# Tuning a minibinder against a DNA ligase BRCT domain

The target was the BRCT domain of DNA ligase from Phocaeicola vulgatus: EHTDKLAGKSIVISGVFAHHSRDEYKELIEKHGGKNVGSISSKTSFILAGDNMGPSKLEKAQKLGVTIVSEEEFLQMIE

The starting design was an 88-residue minibinder: SRRRRMLESVIRDIYEFLRRVEANDPGAKGLADRIEQKAEELLEEARIDRREIRQLRRLLNELRRRARAKGINADSEYYDVRDMLERA

Folding the sequences together gives this model.
């Protein structure tokens, strides 16, 4: 089911996930109108963060002011 | 060239990671984080050809296999770089 819940959002996926695979999250992002992007930039809306995201990636997100959204928070956004 | 130096730096760090894993060196985990950082920079700033992508993919798969065999958790770094390479 397609929705507009993530319309206009550019989303980086990082980490290891409990509920879906990386590919499934890419599909969910697209299904809800968002865009999966590969690298964190100032244009990134948020990072969909699983477990074990490394300190360098976290530091880059902090420097660029990119919001980190947990797997549970993301799933609630697309309910 | 800058591209070549960046690629060589990533490859060198992967080989060093493999060496540290086999030696049970605790510094291996921090090196996985650095490998991801460098791979992201390389792929943002340069285009690498199909041979270079295949080389990195092979090394990345070996990195994951050897890390898992020694109980070193590098899965996040592996998946992040794997996905970057798929987009390259």
């Amino acid at each position: 089911e397609h929705t507009d819940k993530l319309a206009g959002k550019s989303i980086v996926i990082s980490g290891v996930f409990a509920h879906h695979s990386r590919d499934e999250y890419k599909e969910l992002i697209e299904k809800h109108g968002g865009k999966n992007v590969g690298s964190i930039s100032s244009k990134t809306s948020f990072i969909l963060a699983g477990d074990n995201m490394g300190p360098s990636k976290l530091e880059k997100a902090q420097k660029l002011g990119v919001t980190i959204v947990s797997e549970e928070e993301f799933l609630q956004m697309i309910e | 060239s800058r591209r070549r130096r960046m690629l060589e730096s990533v490859i060198r760090d992967i080989y060093e990671f493999l060496r540290r894993v086999e030696a049970n060196d605790p510094g291996a985990k921090g090196l996985a984080d650095r490998i991801e950082q460098k791979a992201e920079e390389l792929l943002e700033e340069a285009r690498i050809d199909r041979r270079e992508i295949r080389q990195l993919r092979r090394l990345l798969n070996e990195l994951r296999r050897r890390a898992r065999a020694k109980g070193i958790n590098a899965d996040s770094e592996y998946y992040d770089v794997r996905d970057m390479l798929e987009r390259a």

The target site had two positively charged patches. Binder helix 2 faced Lys57 and Lys60, along with nearby Pro55, Ser56 and Ser39. Binder helix 4 faced Arg22 and Lys26, and also reached Ser14, Gly15, Asn36 and Asn52.

Every structure and every effect on binding described here was computed, not measured. Each variant was built from and compared with the best design so far, called the parent.

## Helix 2 opposite the target's Ser56

The model said that mutating binder Asp33 to Thr greatly weakened the interface. Asp33 had rested against target Gly54, Pro55 and Ser56, hydrogen bonding to the serine's backbone and side chain. Thr33 made no lasting contact, and farther along the helix, binder Glu40 lost its salt bridge to target Lys60.

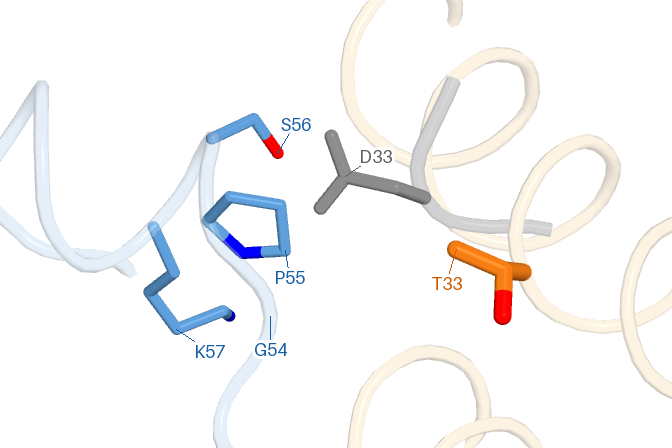
Binder Asp33 to Thr, with the old side chain in gray, the new one in orange, and target Gly54, Pro55, Ser56 and Lys57 in blue. Throughout, dashed lines are the polar contacts of just the one model drawn; the text goes by what most predictions agree on, which may be fewer bonds.

Binder Asp33 to Leu was evaluated together with Asn73 to Ser, and the pair hurt predicted binding. Leucine touched target Pro55, but its hydrocarbon side chain could not hydrogen bond to Ser56. Binder position 73 only grazed target Asn52 before and after, making the leucine the likelier cause, though it was not tested alone.

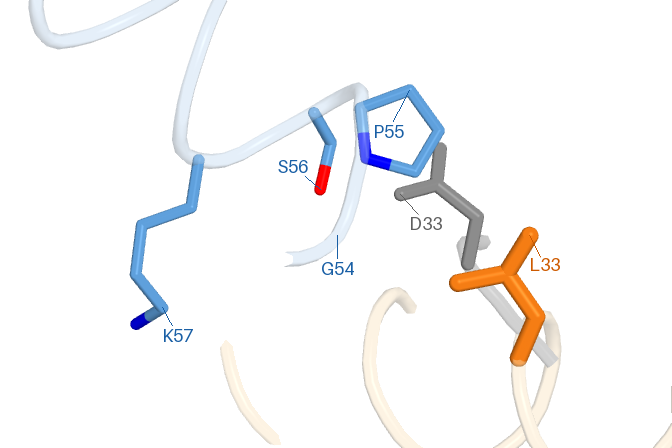
Binder Asp33 to Leu beside target Gly54, Pro55, Ser56 and Lys57.

The model suggested that binder Asp33 to Ile left affinity lower than before. Like leucine, isoleucine leaned on target Pro55 and gave up the hydrogen bonds to Ser56. Nonpolar contact appeared to be a poor substitute for a carboxylate, which is well suited to an exposed backbone NH at the start of a helix.

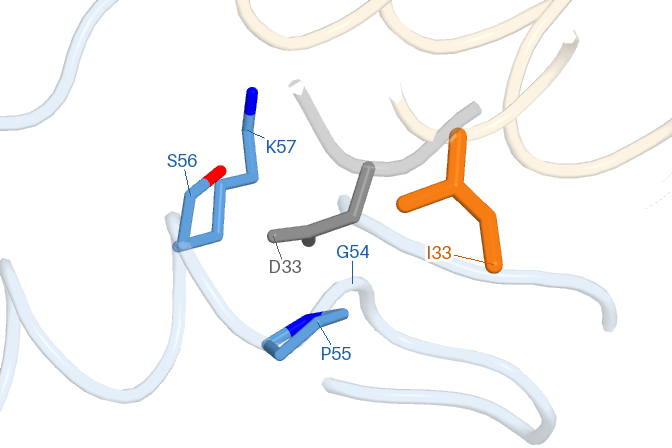
Binder Asp33 to Ile near target Gly54 through Lys57.

## Around the target's Ser39 loop and Arg22

Binder Glu44 to Ile with Tyr79 to Phe was a probable impairment, and a large one. In the parent, Glu44 had hydrogen bonded to target Ser39 and paired with Lys60, while Tyr79 lay against target Arg22. The variant could not be placed reliably on the target, so its contacts were unknown, although isoleucine could not have supplied glutamate's polar interactions.

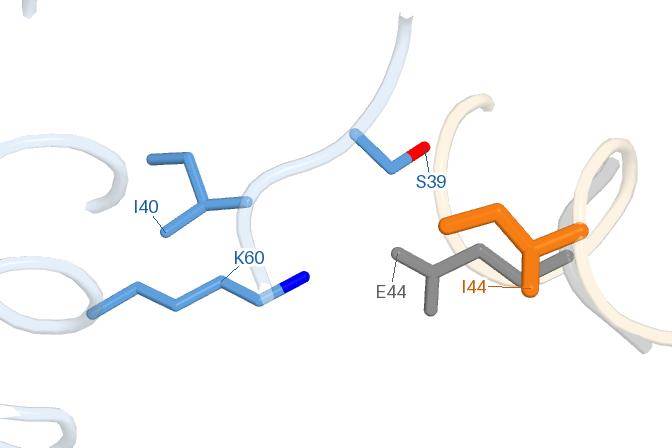
Binder Glu44 to Ile, overlaid on the parent's pose, with target Ser39, Ile40 and Lys60.

On helix 4, Asp83 to Glu and Arg87 to Tyr in the binder weakened predicted binding. Glu83 kept the salt bridge to target Arg22 and gained a hydrogen bond to Asn36, but let go of Lys26. Tyr87 hydrogen bonded to target Asn36, as arginine had, and settled against Gly38. Losing the Lys26 pairing may have mattered, but the mutations' effects could not be separated.

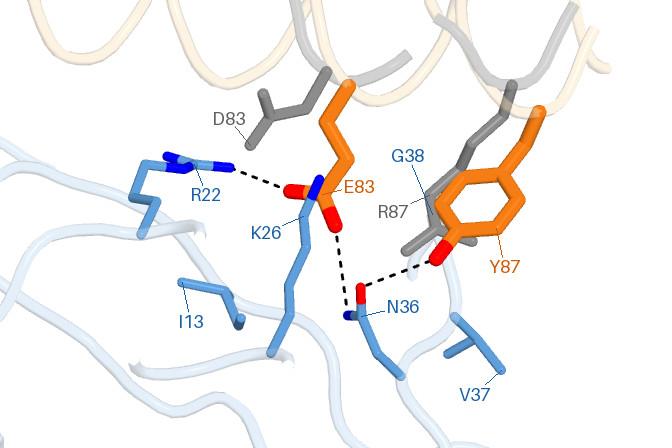
Binder Asp83 to Glu and Arg87 to Tyr, with target residues including Arg22, Lys26, Asn36 and Gly38.

## Helix 2 opposite the target's Lys57

Changing binder Asp-length aside, the next mutation, Glu36 to Asp, helped predicted binding. The shorter acid kept the salt bridge to target Lys57, and the new contacts appeared elsewhere. Binder Glu40 gained a hydrogen bond to the backbone of target Ile40 and packed against Lys60, while binder Asp80 met target Lys57. Removing one methylene may have let the helices sit more snugly. This variant became the parent.

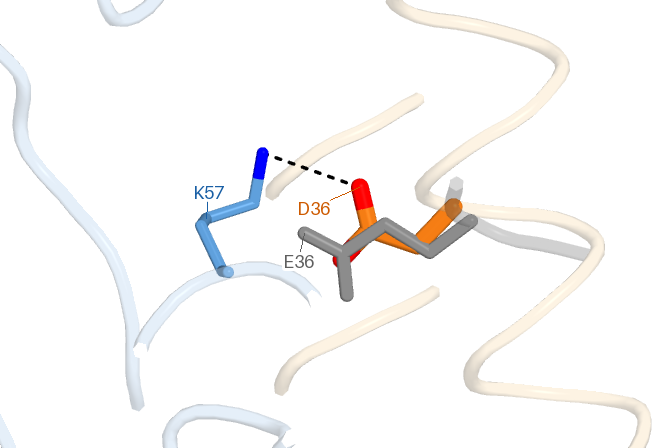
Binder Glu36 to Asp facing target Lys57.

## The end of helix 4

According to the model, binder Glu86 to Asp with Arg87 to Glu strengthened the interface. Asp86 kept the salt bridge to target Lys26 without sitting close to negatively charged Asp23, as Glu86 had. Binder Asp83 also lost its close approach to Asp23. Position 87 traded contacts with target Asn36 and Val37 for a hydrogen bond to the Gly38 backbone.

Reduced repulsion was a plausible explanation, though neither mutation could be credited alone. Both were carried forward, joining Asp36 in the new parent.

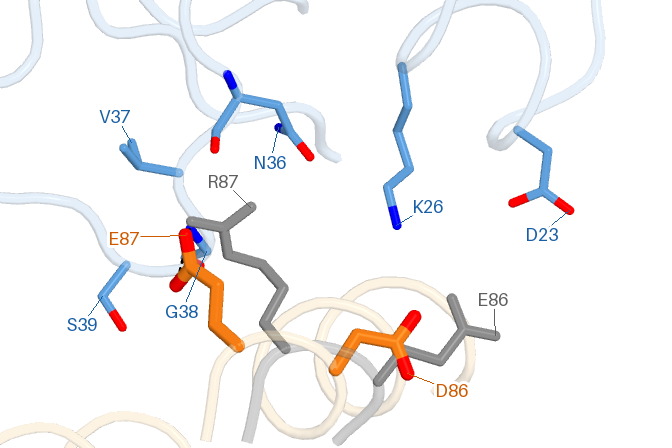
Binder Glu86 to Asp and Arg87 to Glu, with target Asp23, Lys26 and Asn36 through Ser39.

## The target's Ser56, Val16 and Arg22

Binding was computed for binder Asp33 to Gly, which hurt it badly. With no side chain, Gly33 only brushed target Ser56, and the hydrogen bonds and the contact with Pro55 were gone. Glycine also tends to destabilize helices, but the loss shared by every replacement here was hydrogen bonding to Ser56.

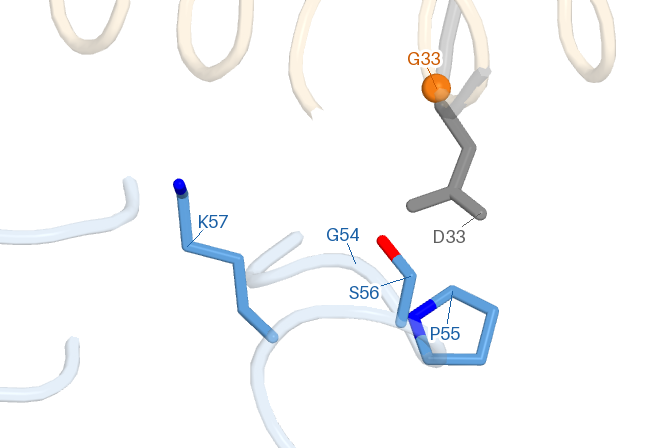
Binder Asp33 to Gly opposite target Gly54 through Lys57.

Binder Asp75 to Trp left modelled affinity lower than the parent's. Either residue made only glancing contact with target Val16, so the large ring gained no real packing. The contacts did not explain the decline.

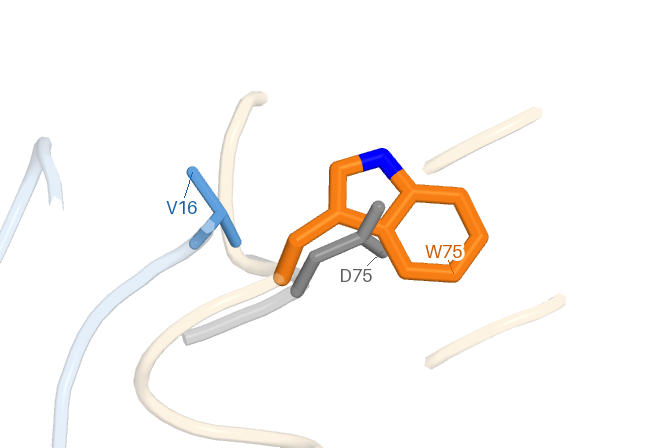
Binder Asp75 to Trp near target Val16.

Binder Tyr79 to Phe, on its own, was a predicted wash. The ring still lay against target Arg22, although a hydrogen bond from the binder's backbone to that arginine dropped out. The hydroxyl therefore seemed dispensable, which pointed to Glu44 to Ile as the likelier problem in the earlier pair, albeit in a different parent.

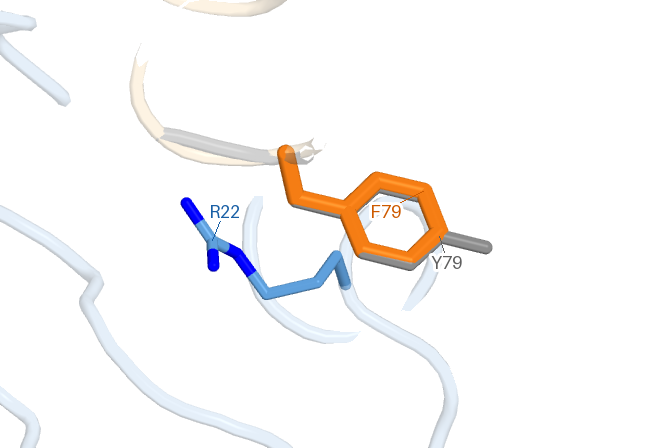
Binder Tyr79 to Phe beside target Arg22.

## The target's lysines and Gly38 loop

Glu40 to Lys and Arg82 to Ala, one on each of the binder's contact helices, sharply weakened predicted binding. Glu40 had formed salt bridges with target Lys57 and Lys60, while Arg82 had paired with target Asp23 but sat near the like charge of Lys26. No trustworthy arrangement of the complex emerged. A lysine facing the target's lysines would be expected to repel them, though losing Arg82 may also have contributed.

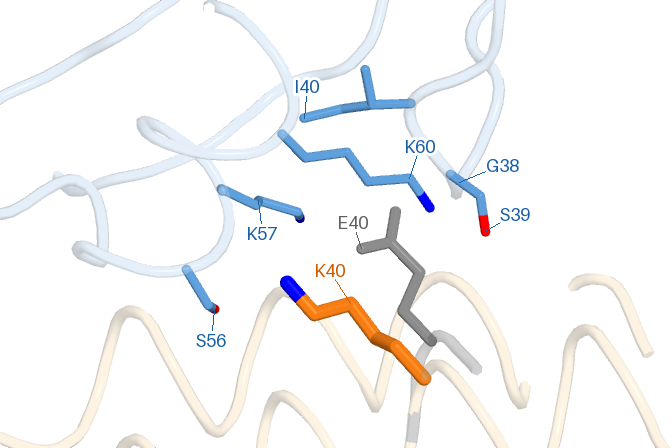
Binder Glu40 to Lys among target residues including Ser39, Ile40, Lys57 and Lys60.

The binder's Glu87 to Lys change was about neutral for predicted binding, and the parent kept Glu87. Lysine gave up the hydrogen bond to the target's Gly38 backbone, formed one to Asn36, and stretched along Asn36, Val37 and Gly38. This uncharged stretch of loop apparently accommodated either charge.

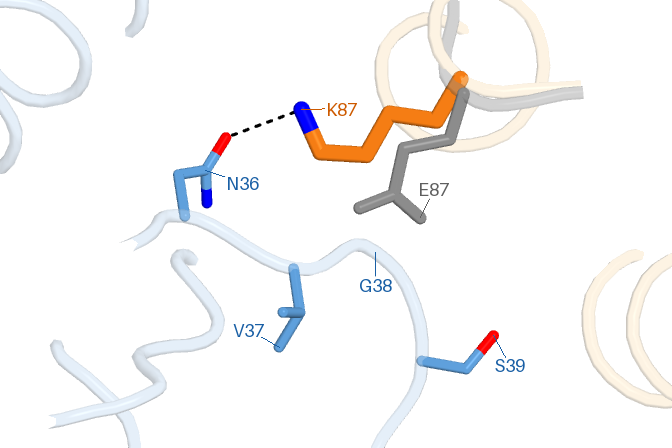
Binder Glu87 to Lys alongside target Asn36 through Ser39.

## The start of helix 4

The model said that binder Ser76 to Asp with Glu87 to Arg made the interface much weaker. Ser76 had hydrogen bonded to the backbones of target Gly15 and Asn52. Asp76 kept Gly15, lost Asn52, and added hydrogen bonds to Ser14 and Gly54 and a salt bridge to Arg22. Arg87 scarcely reached the target's Gly38 loop.

Meanwhile, binder Asp36 lost its salt bridge to target Lys57, and binder Glu40 lost its hydrogen bond to target Ile40. Local gains may have come at the expense of helix 2's fit, though the blame could not be assigned to either mutation.

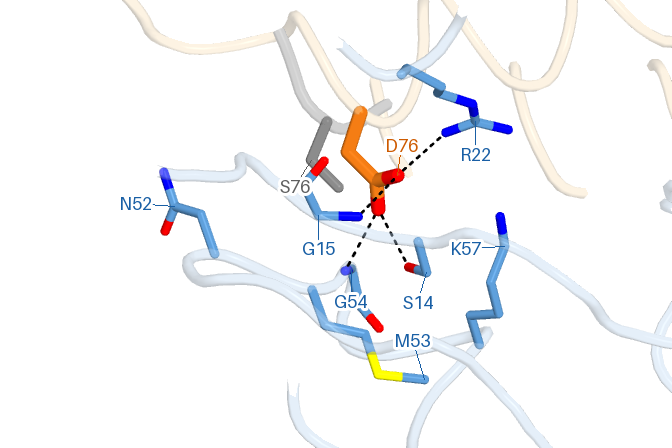
Binder Ser76 to Asp with target residues including Ser14, Gly15, Arg22, Asn52 and Gly54.

Binder Asp75 to Ala neither clearly helped nor hurt computed binding, and was not kept. Alanine, like aspartate, only skimmed target Val16. The acid seemed unnecessary, so tryptophan's earlier penalty may have reflected its bulk rather than the lost charge.

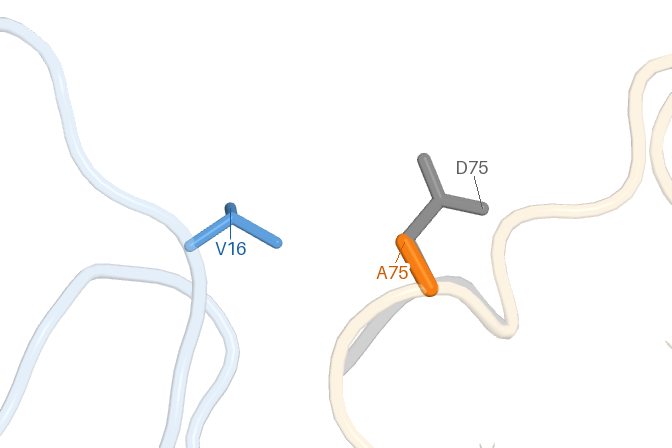
Binder Asp75 to Ala near target Val16.

## Across the basic patches

The model suggested that binder Tyr79 to Ile left affinity far lower. Tyrosine had lain against target Arg22, but the variant's placement was too uncertain to show what isoleucine did. Since phenylalanine had been tolerated, the position probably needed a flat aromatic face, which suits arginine in a way a branched aliphatic group cannot.

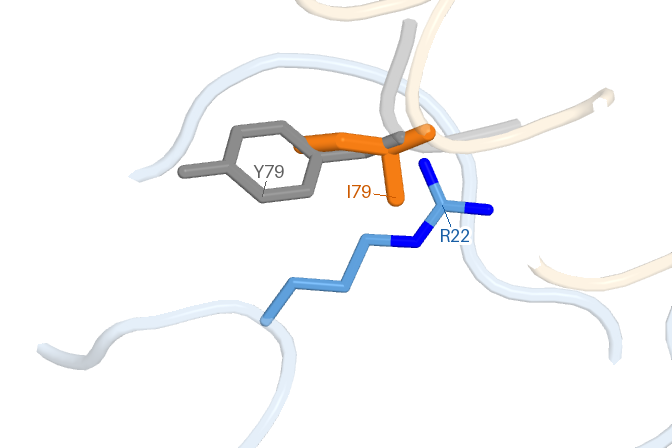
Binder Tyr79 to Ile beside target Arg22.

Binder Glu40 to Tyr with Asp83 to Leu was predicted to be a severe impairment. It removed the acids that had paired with target Lys57 and Lys60 on one side and Arg22 and Lys26 on the other. The complex could not be modelled with confidence, so lost charge pairing remained an inference, with each mutation's share unknown.

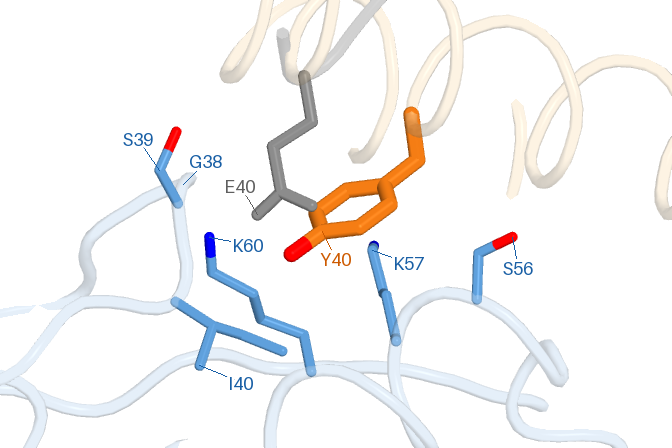
Binder Glu40 to Tyr among target residues including Ser39, Ile40, Lys57 and Lys60.

## The whole interface

The best design carried Glu36 to Asp, Glu86 to Asp and Arg87 to Glu, and its confidently predicted interface ranked far above the starting design's: SRRRRMLESVIRDIYEFLRRVEANDPGAKGLADRIDQKAEELLEEARIDRREIRQLRRLLNELRRRARAKGINADSEYYDVRDMLDEA

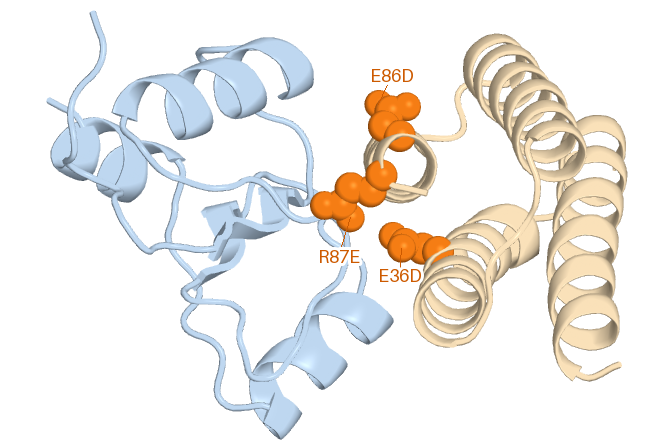
The final complex, with the target in pale blue, the binder in pale orange, and the mutated binder side chains Asp36, Asp86 and Glu87 as orange spheres.

The predictions favored an acidic binder face spanning both basic patches. On helix 2, that meant Asp33 hydrogen bonding to target Ser56, the short Asp36 at Lys57, and probably Glu40 and Glu44 around Ser39 and Lys60, though those glutamates were only changed alongside other residues.

On helix 4, they favored an aromatic ring at position 79 against target Arg22, with Asp83 and Asp86 serving the Arg22 and Lys26 patch. The best design also retained a small, polar Ser76 against the target backbone, and Asp80, which bridged target Ser14 and Arg22 but was never varied. Binder position 87 accepted Glu or Lys, and position 75 accepted Asp or Ala.

The predictions argued against replacing Asp33, removing the ring at 79, placing tryptophan at 75, or stripping away the acids facing the target's basic residues. They also cautioned against accepting new contacts on one helix at the cost of established ones on the other.